An arginine on a helix of small ribosomal subunit protein bS20, from Puia dinghuensis, lies at the centre of this binding site, between other basic residues and a hydrophobic patch. The binder is an antibody Fv. All structures and changes in binding described here come from computation, not from experiment.

Target: MANHKATKKDVRQAEKRRDRNRYYGKTTRNAIRDLRAIKEQKEAGEKMPEVASMIDKLAKKGVIHKNKAANLKSKLARKVNSLAAAK

Starting design: VH: QVQLVQSGAEVKKPGASVKVSCKASGYTFDDSAINWVRQATGQGLEWMGGMDLLFDRTGYAQKFQGRVTMTTNTAISTAYMELSSLRSEDTAVYYCVRAERYDTPGGTADALDPWGQGTLVTVSS VL: QSVLTQPPSASGTPGQRVTISCSGSSSIFGGYDLSWYQQLPGTAPKLLIYSYNNRASGVPDRFSGSKSGTSASLAIGGLQSEDEADYYCAAGDDGFGTDWVFGGGTRLTVL

Predicted structure:
Amino acid sequence: MANHKATKKDVRQAEKRRDRNRYYGKTTRNAIRDLRAIKEQKEAGEKMPEVASMIDKLAKKGVIHKNKAANLKSKLARKVNSLAAAK
Amino acid sequence: QVQLVQSGAEVKKPGASVKVSCKASGYTFDDSAINWVRQATGQGLEWMGGMDLLFDRTGYAQKFQGRVTMTTNTAISTAYMELSSLRSEDTAVYYCVRAERYDTPGGTADALDPWGQGTLVTVSS
Amino acid sequence: QSVLTQPPSASGTPGQRVTISCSGSSSIFGGYDLSWYQQLPGTAPKLLIYSYNNRASGVPDRFSGSKSGTSASLAIGGLQSEDEADYYCAAGDDGFGTDWVFGGGTRLTVL
């Protein structure tokens, strides 16, 4: 008889993965919001690499699709570059 | 000023599908998550699923997996929930609701605000 | 199985303070934020409290929230007849604004 019940170990590992994905998802979302709120190009440009790395990490972990990660980084880069034009 | 406006009531027969729309205004639609919650008469609130538009992620409650599809048209700030293979037990008010971020002393937190006005879907023969 | 448990009913008389509990697992209360919603008869739910103890805009200060261990409480002081409603706790947010769970709801009667 097939028994598809997860073991106690499998349940703990699934909960850890969920908690880790929640942590990285929340921190990355907050970092994106904070980056979008920066009005000075130099400050935004200095922060951009860290935010891009966080987005790439989500894609590497399979939390988001890599095409979405690329699109999001591209949109953020354009935002940061537009601040230089405003100055 | 932030508001979600849903499509009108629907009457369906068992086995049919229904697609409810939810038009958002007053905020940046593609930076938030839209969730769908239903409530049968005299019953509690039941989460059906949601979409995070920032990261393009969709999650469905296991009870509805395989019967529910949630989509958006970001050009018109509109979310859709389609429920197929309807049964009489699917008779309920269906709400769309935004998950919005709030500042707290410890960072940020999400809560469900605002709610759409609700869409009554009646499934009867 | 993450479940939020509320008493099915509560009651009080005008001017009293009532509390409504919401209990759940340590994983919910250790990682998720909890919010409270009021649903007046025939209307959509309305956000009252977010992140355990923060009032939403326009919510009277007689509504308050608290957390203790694996339990949260909604307190309504100076109870009024218009407070007669269903009250829900909800927890969620898988980091993406999805994956929500509601308590079963508490019907508050004002006697």

Binder residues are marked VH or VL, and unmarked residues belong to the target. Numbering is sequential along each chain. At the start, the central arginine, Arg29, forms a salt bridge with VH Asp52 and touches VH Leu54, VH Phe55 and VH Arg101. Each mutant is built from and compared with the reference, the best design so far.

## Mutant 1: VH Phe55 to His

VH Phe55, in CDR-H2, nestles among Thr28, Arg29, Ile32, Leu58, Ile64 and Leu72. Histidine here gives a much poorer predicted binder, with no reliably modelled complex. Its smaller, more polar ring probably suits this largely hydrophobic patch badly.

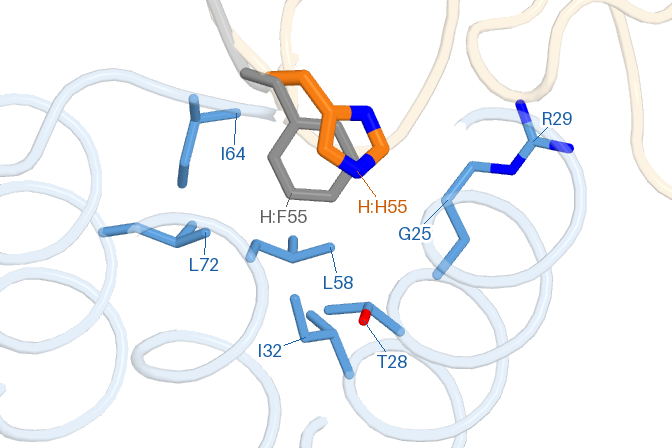
VH Phe55 (gray) to His (orange), with target residues including Arg29, Leu58 and Ile64 (blue). Each close-up shows one of several predicted models, with close polar atoms joined by dashes; the discussion ignores those that don't recur across predictions.

## Mutant 2: VH Phe55 to Tyr

The same ring, on the same patch, now receives a hydroxyl. This mutant is a better predicted binder and becomes the reference. VH Tyr55 packs against Gly25, Arg29, Leu58 and Ile64 and hydrogen-bonds to the backbone of Gly25 and Arg29. The likely advantage is that tyrosine keeps an aromatic ring on the patch while finding partners for its polar group.

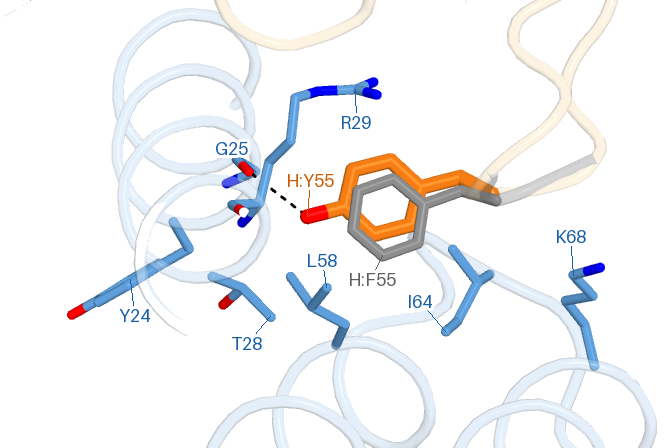
VH Phe55 to Tyr, with Gly25, Arg29, Leu58 and Ile64.

## Mutant 3: VH Asp31 to Trp, VH Leu54 to Trp, VL Phe96 to Asn

VH Asp31 in CDR-H1 forms a salt bridge with Arg36, VH Leu54 in CDR-H2 rests on Arg29, and VL Phe96 in CDR-L3 covers Asn21, Arg22, Gly25 and Val63. Replacing all three yields a far poorer predicted binder. Its position on the target is uncertain, but the lost charge pair, added bulk and lost VL ring could each contribute.

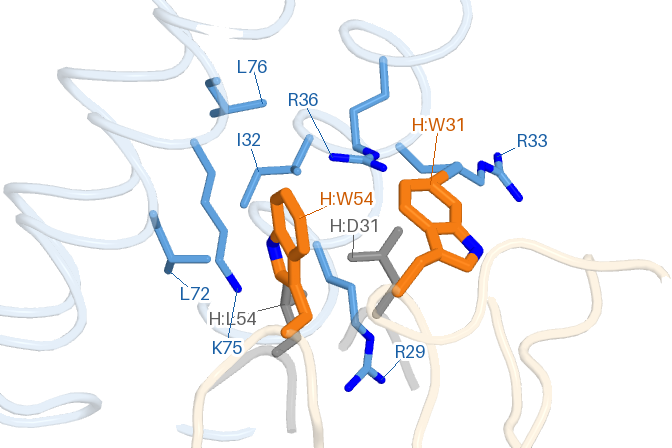
VH Asp31 to Trp and VH Leu54 to Trp, with Arg29, Ile32 and Arg36.

## Mutant 4: VH Leu54 to Ile, VH Arg57 to Pro

Within CDR-H2, VH Leu54 touches Arg29 and VH Arg57 hydrogen-bonds to the backbone of Val63. The double mutant is a much poorer predicted binder, and no convincing complex emerges. Proline cannot donate a hydrogen bond and may distort the loop, although isoleucine's branching could also matter.

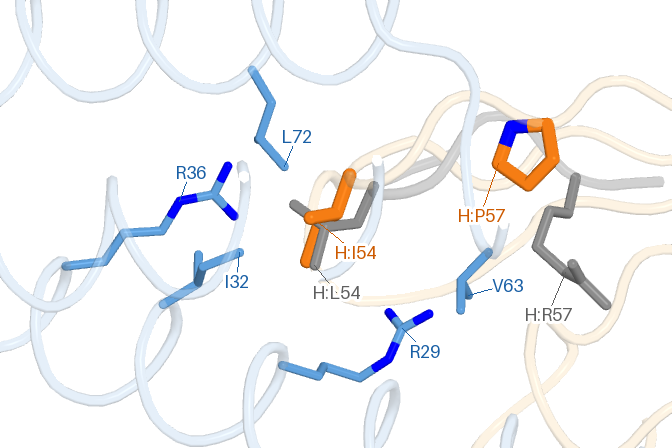
VH Leu54 to Ile and VH Arg57 to Pro, with Arg29 and Val63.

## Mutant 5: VH Tyr55 to Phe, VH Thr108 to Ser

VH Tyr55 hydrogen-bonds to the target backbone, while VH Thr108 in CDR-H3 bonds to Asn30 and, through its own backbone, to Lys26. The result is a poorer predicted binder. Serine preserves both of threonine's bonds, whereas phenylalanine resumes its earlier packing without tyrosine's bonds, so the missing tyrosine hydroxyl is the likelier cause.

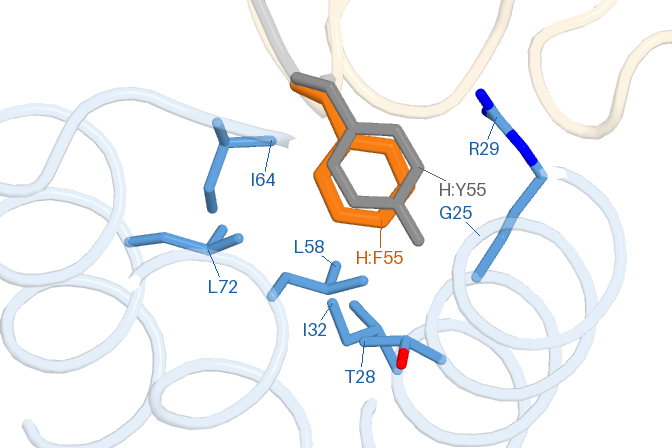
VH Tyr55 to Phe, with Gly25, Arg29 and Leu58.

## Mutant 6: VH Asp52 to Arg, VH Asp56 to Glu, VL Gly31 to Arg

In CDR-H2, VH Asp52 pairs with Arg29 and VH Asp56 lies against Lys68; in CDR-L1, VL Gly31 grazes Arg22. Together the mutations make a far poorer predicted binder that cannot be placed with confidence. Turning the partner of Arg29 into a like charge is a plausible cause, though it is not tested alone.

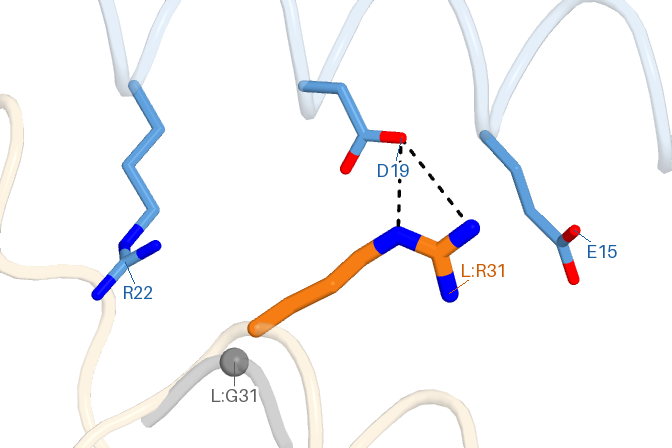
VL Gly31 to Arg, with Glu15, Asp19 and Arg22.

## Mutant 7: VL Tyr32 to Glu

VL Tyr32, in CDR-L1, only brushes Arg22. With glutamate, the design is a poorer predicted binder. The new side chain finds no lasting partner, VL Asp93 stops packing against Arg22, and VL Asp94 loses its packing and salt bridge with Lys26. The tyrosine may therefore help position neighbouring CDR-L3.

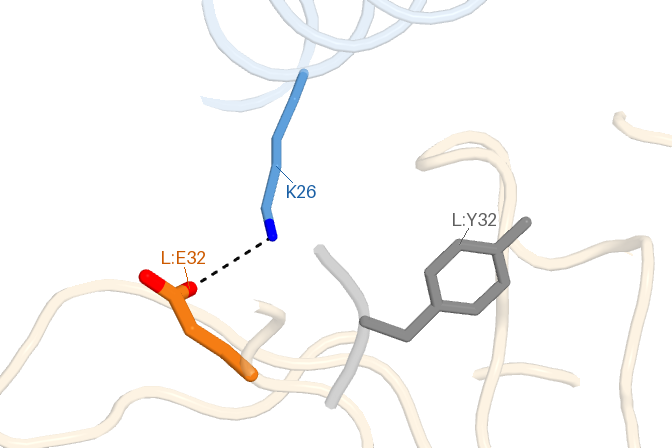
VL Tyr32 to Glu, with Lys26 and the reference superimposed on the mutant's pose.

## Mutant 8: VH Thr108 to Ser, VL Gly30 to Arg, VL Asp94 to Lys

VH Thr108 bonds to Lys26 and Asn30, VL Gly30 in CDR-L1 has no stable contact, and VL Asp94 in CDR-L3 pairs with Lys26. A better predicted binder results, and all three mutations enter the reference. VL Arg30 forms a salt bridge with Asp19, VL Lys94 lies against Arg22, and VH Ser108 keeps the existing bonds. Reaching an acid on this basic surface may explain the gain, but the contributions cannot be separated.

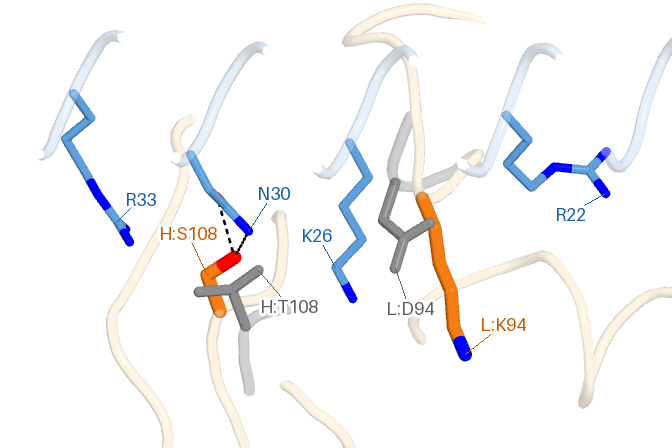
VH Thr108 to Ser and VL Asp94 to Lys, with Arg22, Lys26 and Asn30.

## Mutant 9: VH Pro105 to Gly

VH Pro105, in CDR-H3, makes no persistent contact with the target. The mutant is about as good a predicted binder as the reference, which is retained. Glycine makes no lasting contact either, suggesting that this position contributes little to the interface.

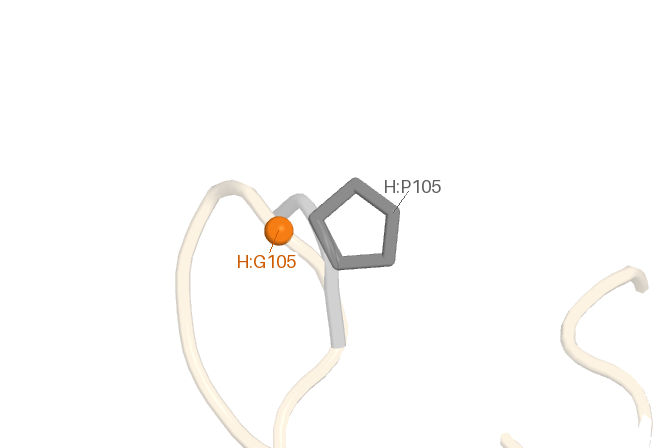
VH Pro105 to Gly, with no target residue near enough to show.

## Mutant 10: VH Ser108 to Gly, VL Gly31 to Leu

VH Ser108 hydrogen-bonds to Lys26 and Asn30, and the backbone of VL Gly31 now bonds to Arg22. Changing both produces a poorer predicted binder. VH Gly108 merely skims Lys26, while VL Leu31 packs against Asp19 and Arg22. The new packing apparently fails to repay the hydrogen bonds lost at both positions.

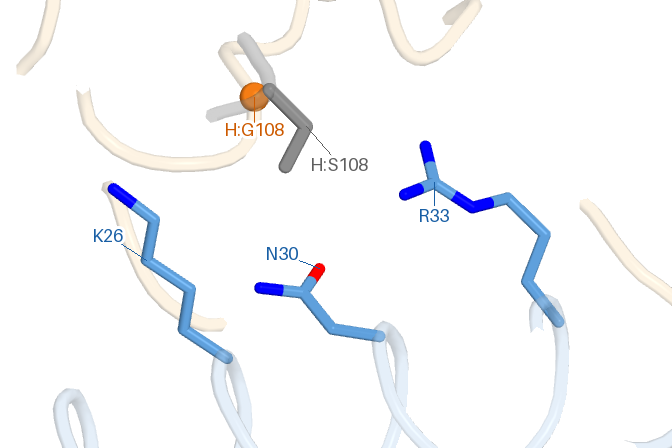
VH Ser108 to Gly, with Lys26, Asn30 and Arg33.

## Mutant 11: VL Gly95 to Leu, VL Phe96 to Tyr

In CDR-L3, VL Gly95 lightly touches Arg22, Gly25, Lys26 and Arg29, and VL Phe96 covers Asn21, Gly25 and Val63. This mutant is a poorer predicted binder. Leucine packs against Asn21, Arg22 and Val63 and bonds through its backbone to Arg29; tyrosine rests on Val63 and bonds to that residue's backbone. These contacts do not readily explain the decline.

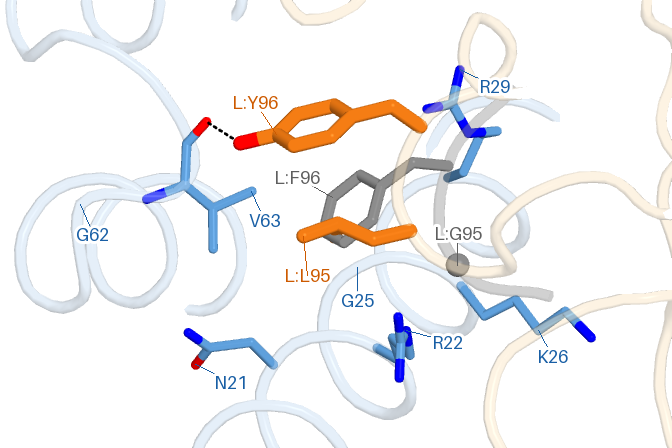
VL Gly95 to Leu and VL Phe96 to Tyr, with Asn21, Gly25 and Val63.

## Mutant 12: VH Arg101 to Met, VH Asp110 to Phe

In CDR-H3, VH Arg101 hydrogen-bonds to Asn30 but presses its positive charge close to Arg29, while VH Asp110 has no regular target partner. The pair of mutations gives a better predicted binder, the new reference. VH Met101 packs against Lys26 and Arg29, and VH Phe110 also meets Arg29. Relief of repulsion and added nonpolar packing may both help, since arginine and lysine offer hydrocarbon stems as well as charges.

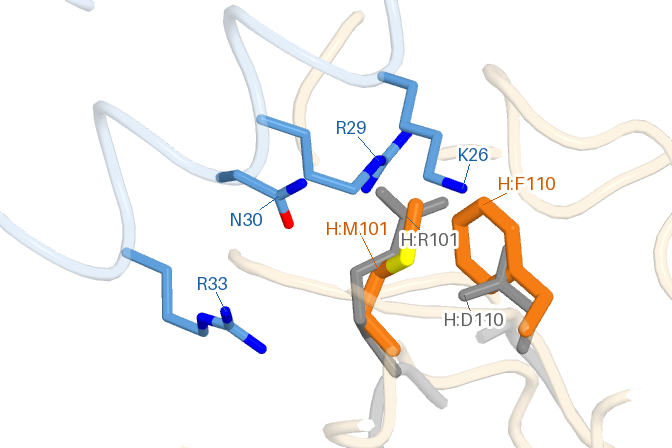
VH Arg101 to Met and VH Asp110 to Phe, with Lys26, Arg29 and Asn30.

## Mutant 13: VH Leu54 to Trp

VH Leu54 now touches Arg29 and Ile32. Tryptophan alone makes the design a far poorer predicted binder. It reaches Leu58, Ile64 and Leu72 as well, but the binder shifts, VH Asp52 loses its salt bridge with Arg29, and VH Tyr55 loses its hold on Gly25. The large ring seems to gain contacts at its neighbours' expense.

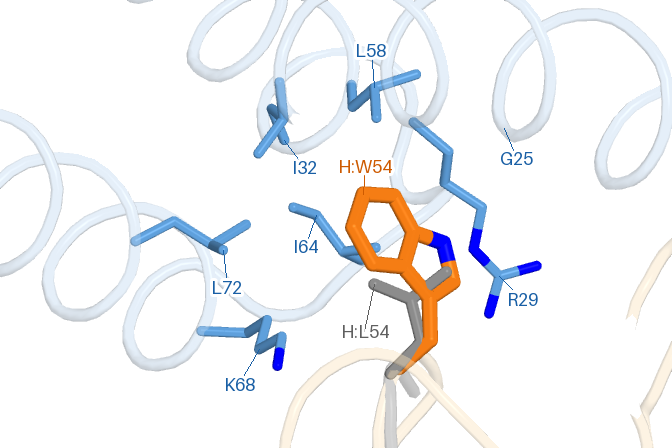
VH Leu54 to Trp, with Arg29, Ile32 and Leu72 and the reference superimposed on the mutant's pose.

## Mutant 14: VH Ser108 to His, VL Tyr32 to Arg, VL Phe96 to Leu

VH Ser108 bonds to Lys26 and Asn30, VL Tyr32 grazes Arg22, and VL Phe96 spans Asn21, Arg22, Gly25 and Val63. The combination is a poorer predicted binder. Histidine keeps both bonds, but VL Arg32 has no settled contact and VL Leu96 only brushes Arg29. Loss of the two VL aromatic rings is thus the likelier explanation.

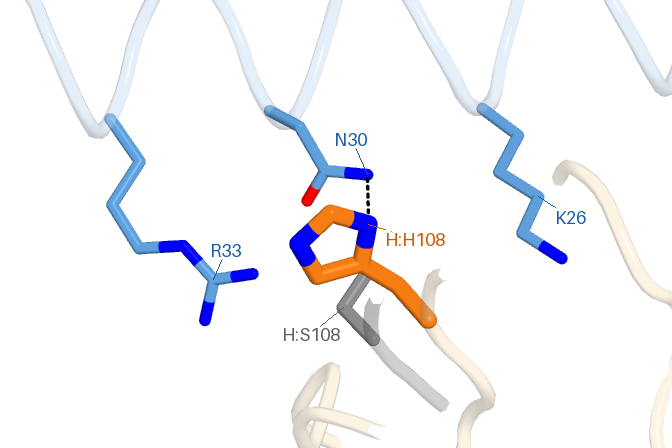
VH Ser108 to His, with Lys26, Asn30 and Arg33.

## Mutant 15: VH Tyr55 to Glu, VL Tyr32 to Asn

VH Tyr55 sits on the hydrophobic patch and bonds to the target backbone, while VL Tyr32 just reaches Arg22. Their replacement leaves a much poorer predicted binder with no dependable pose. A charge in place of the ring beside Leu58 and Ile64 is probably costly, and the VL mutation may add to the loss.

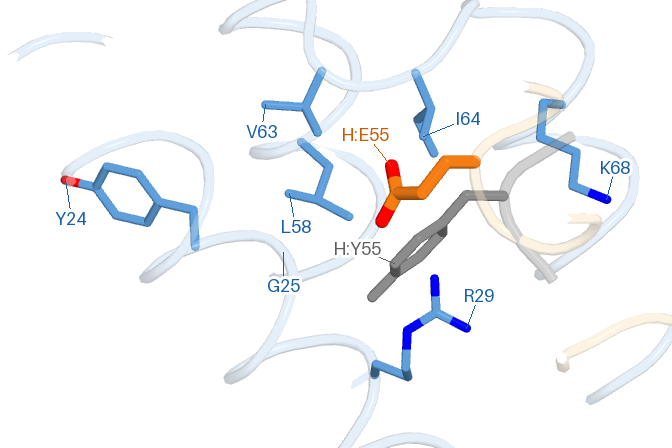
VH Tyr55 to Glu, with Gly25, Arg29, Leu58 and Ile64.

## What the target wants

The best design is mutant 12, a far better predicted binder than the start, with a confidently modelled interface. It carries VH Phe55 to Tyr, VH Arg101 to Met, VH Thr108 to Ser, VH Asp110 to Phe, VL Gly30 to Arg and VL Asp94 to Lys.

Final design: VH: QVQLVQSGAEVKKPGASVKVSCKASGYTFDDSAINWVRQATGQGLEWMGGMDLLYDRTGYAQKFQGRVTMTTNTAISTAYMELSSLRSEDTAVYYCVRAEMYDTPGGSAFALDPWGQGTLVTVSS VL: QSVLTQPPSASGTPGQRVTISCSGSSSIFRGYDLSWYQQLPGTAPKLLIYSYNNRASGVPDRFSGSKSGTSASLAIGGLQSEDEADYYCAAGDKGFGTDWVFGGGTRLTVL

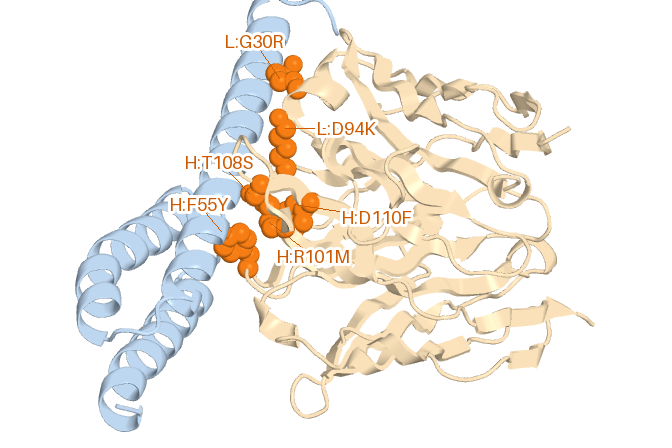
The final complex, with the target pale blue, the binder pale orange and side chains that differ from the start as orange spheres.

The predictions favor an interface built around Arg29 and the adjoining hydrophobic patch. VH 55 is best as tyrosine, combining ring packing with hydrogen bonds to the target backbone. Around it, the favored design has an acid at VH 52, leucine at VH 54, arginine at VH 57 to bond with Val63, and nonpolar side chains at VH 101 and VH 110, tested only as a pair.

Farther out, it keeps a hydrogen-bonding residue at VH 108, phenylalanine at VL 96 and tyrosine at VL 32. Its salt bridges follow the local charge: VH Asp30, VH Asp31, VH Asp103 and VL Asp93 meet Lys75, Arg36, Arg33 and Arg22 respectively, while VL Arg30 meets Asp19.

Single mutations argue against histidine at VH 55, tryptophan at VH 54 and, despite the target's positive charge, glutamate at VL 32. Less directly, combined mutations argue against positive charge beside Arg29, an acid at VH 55, proline at VH 57 and glycine at VH 108.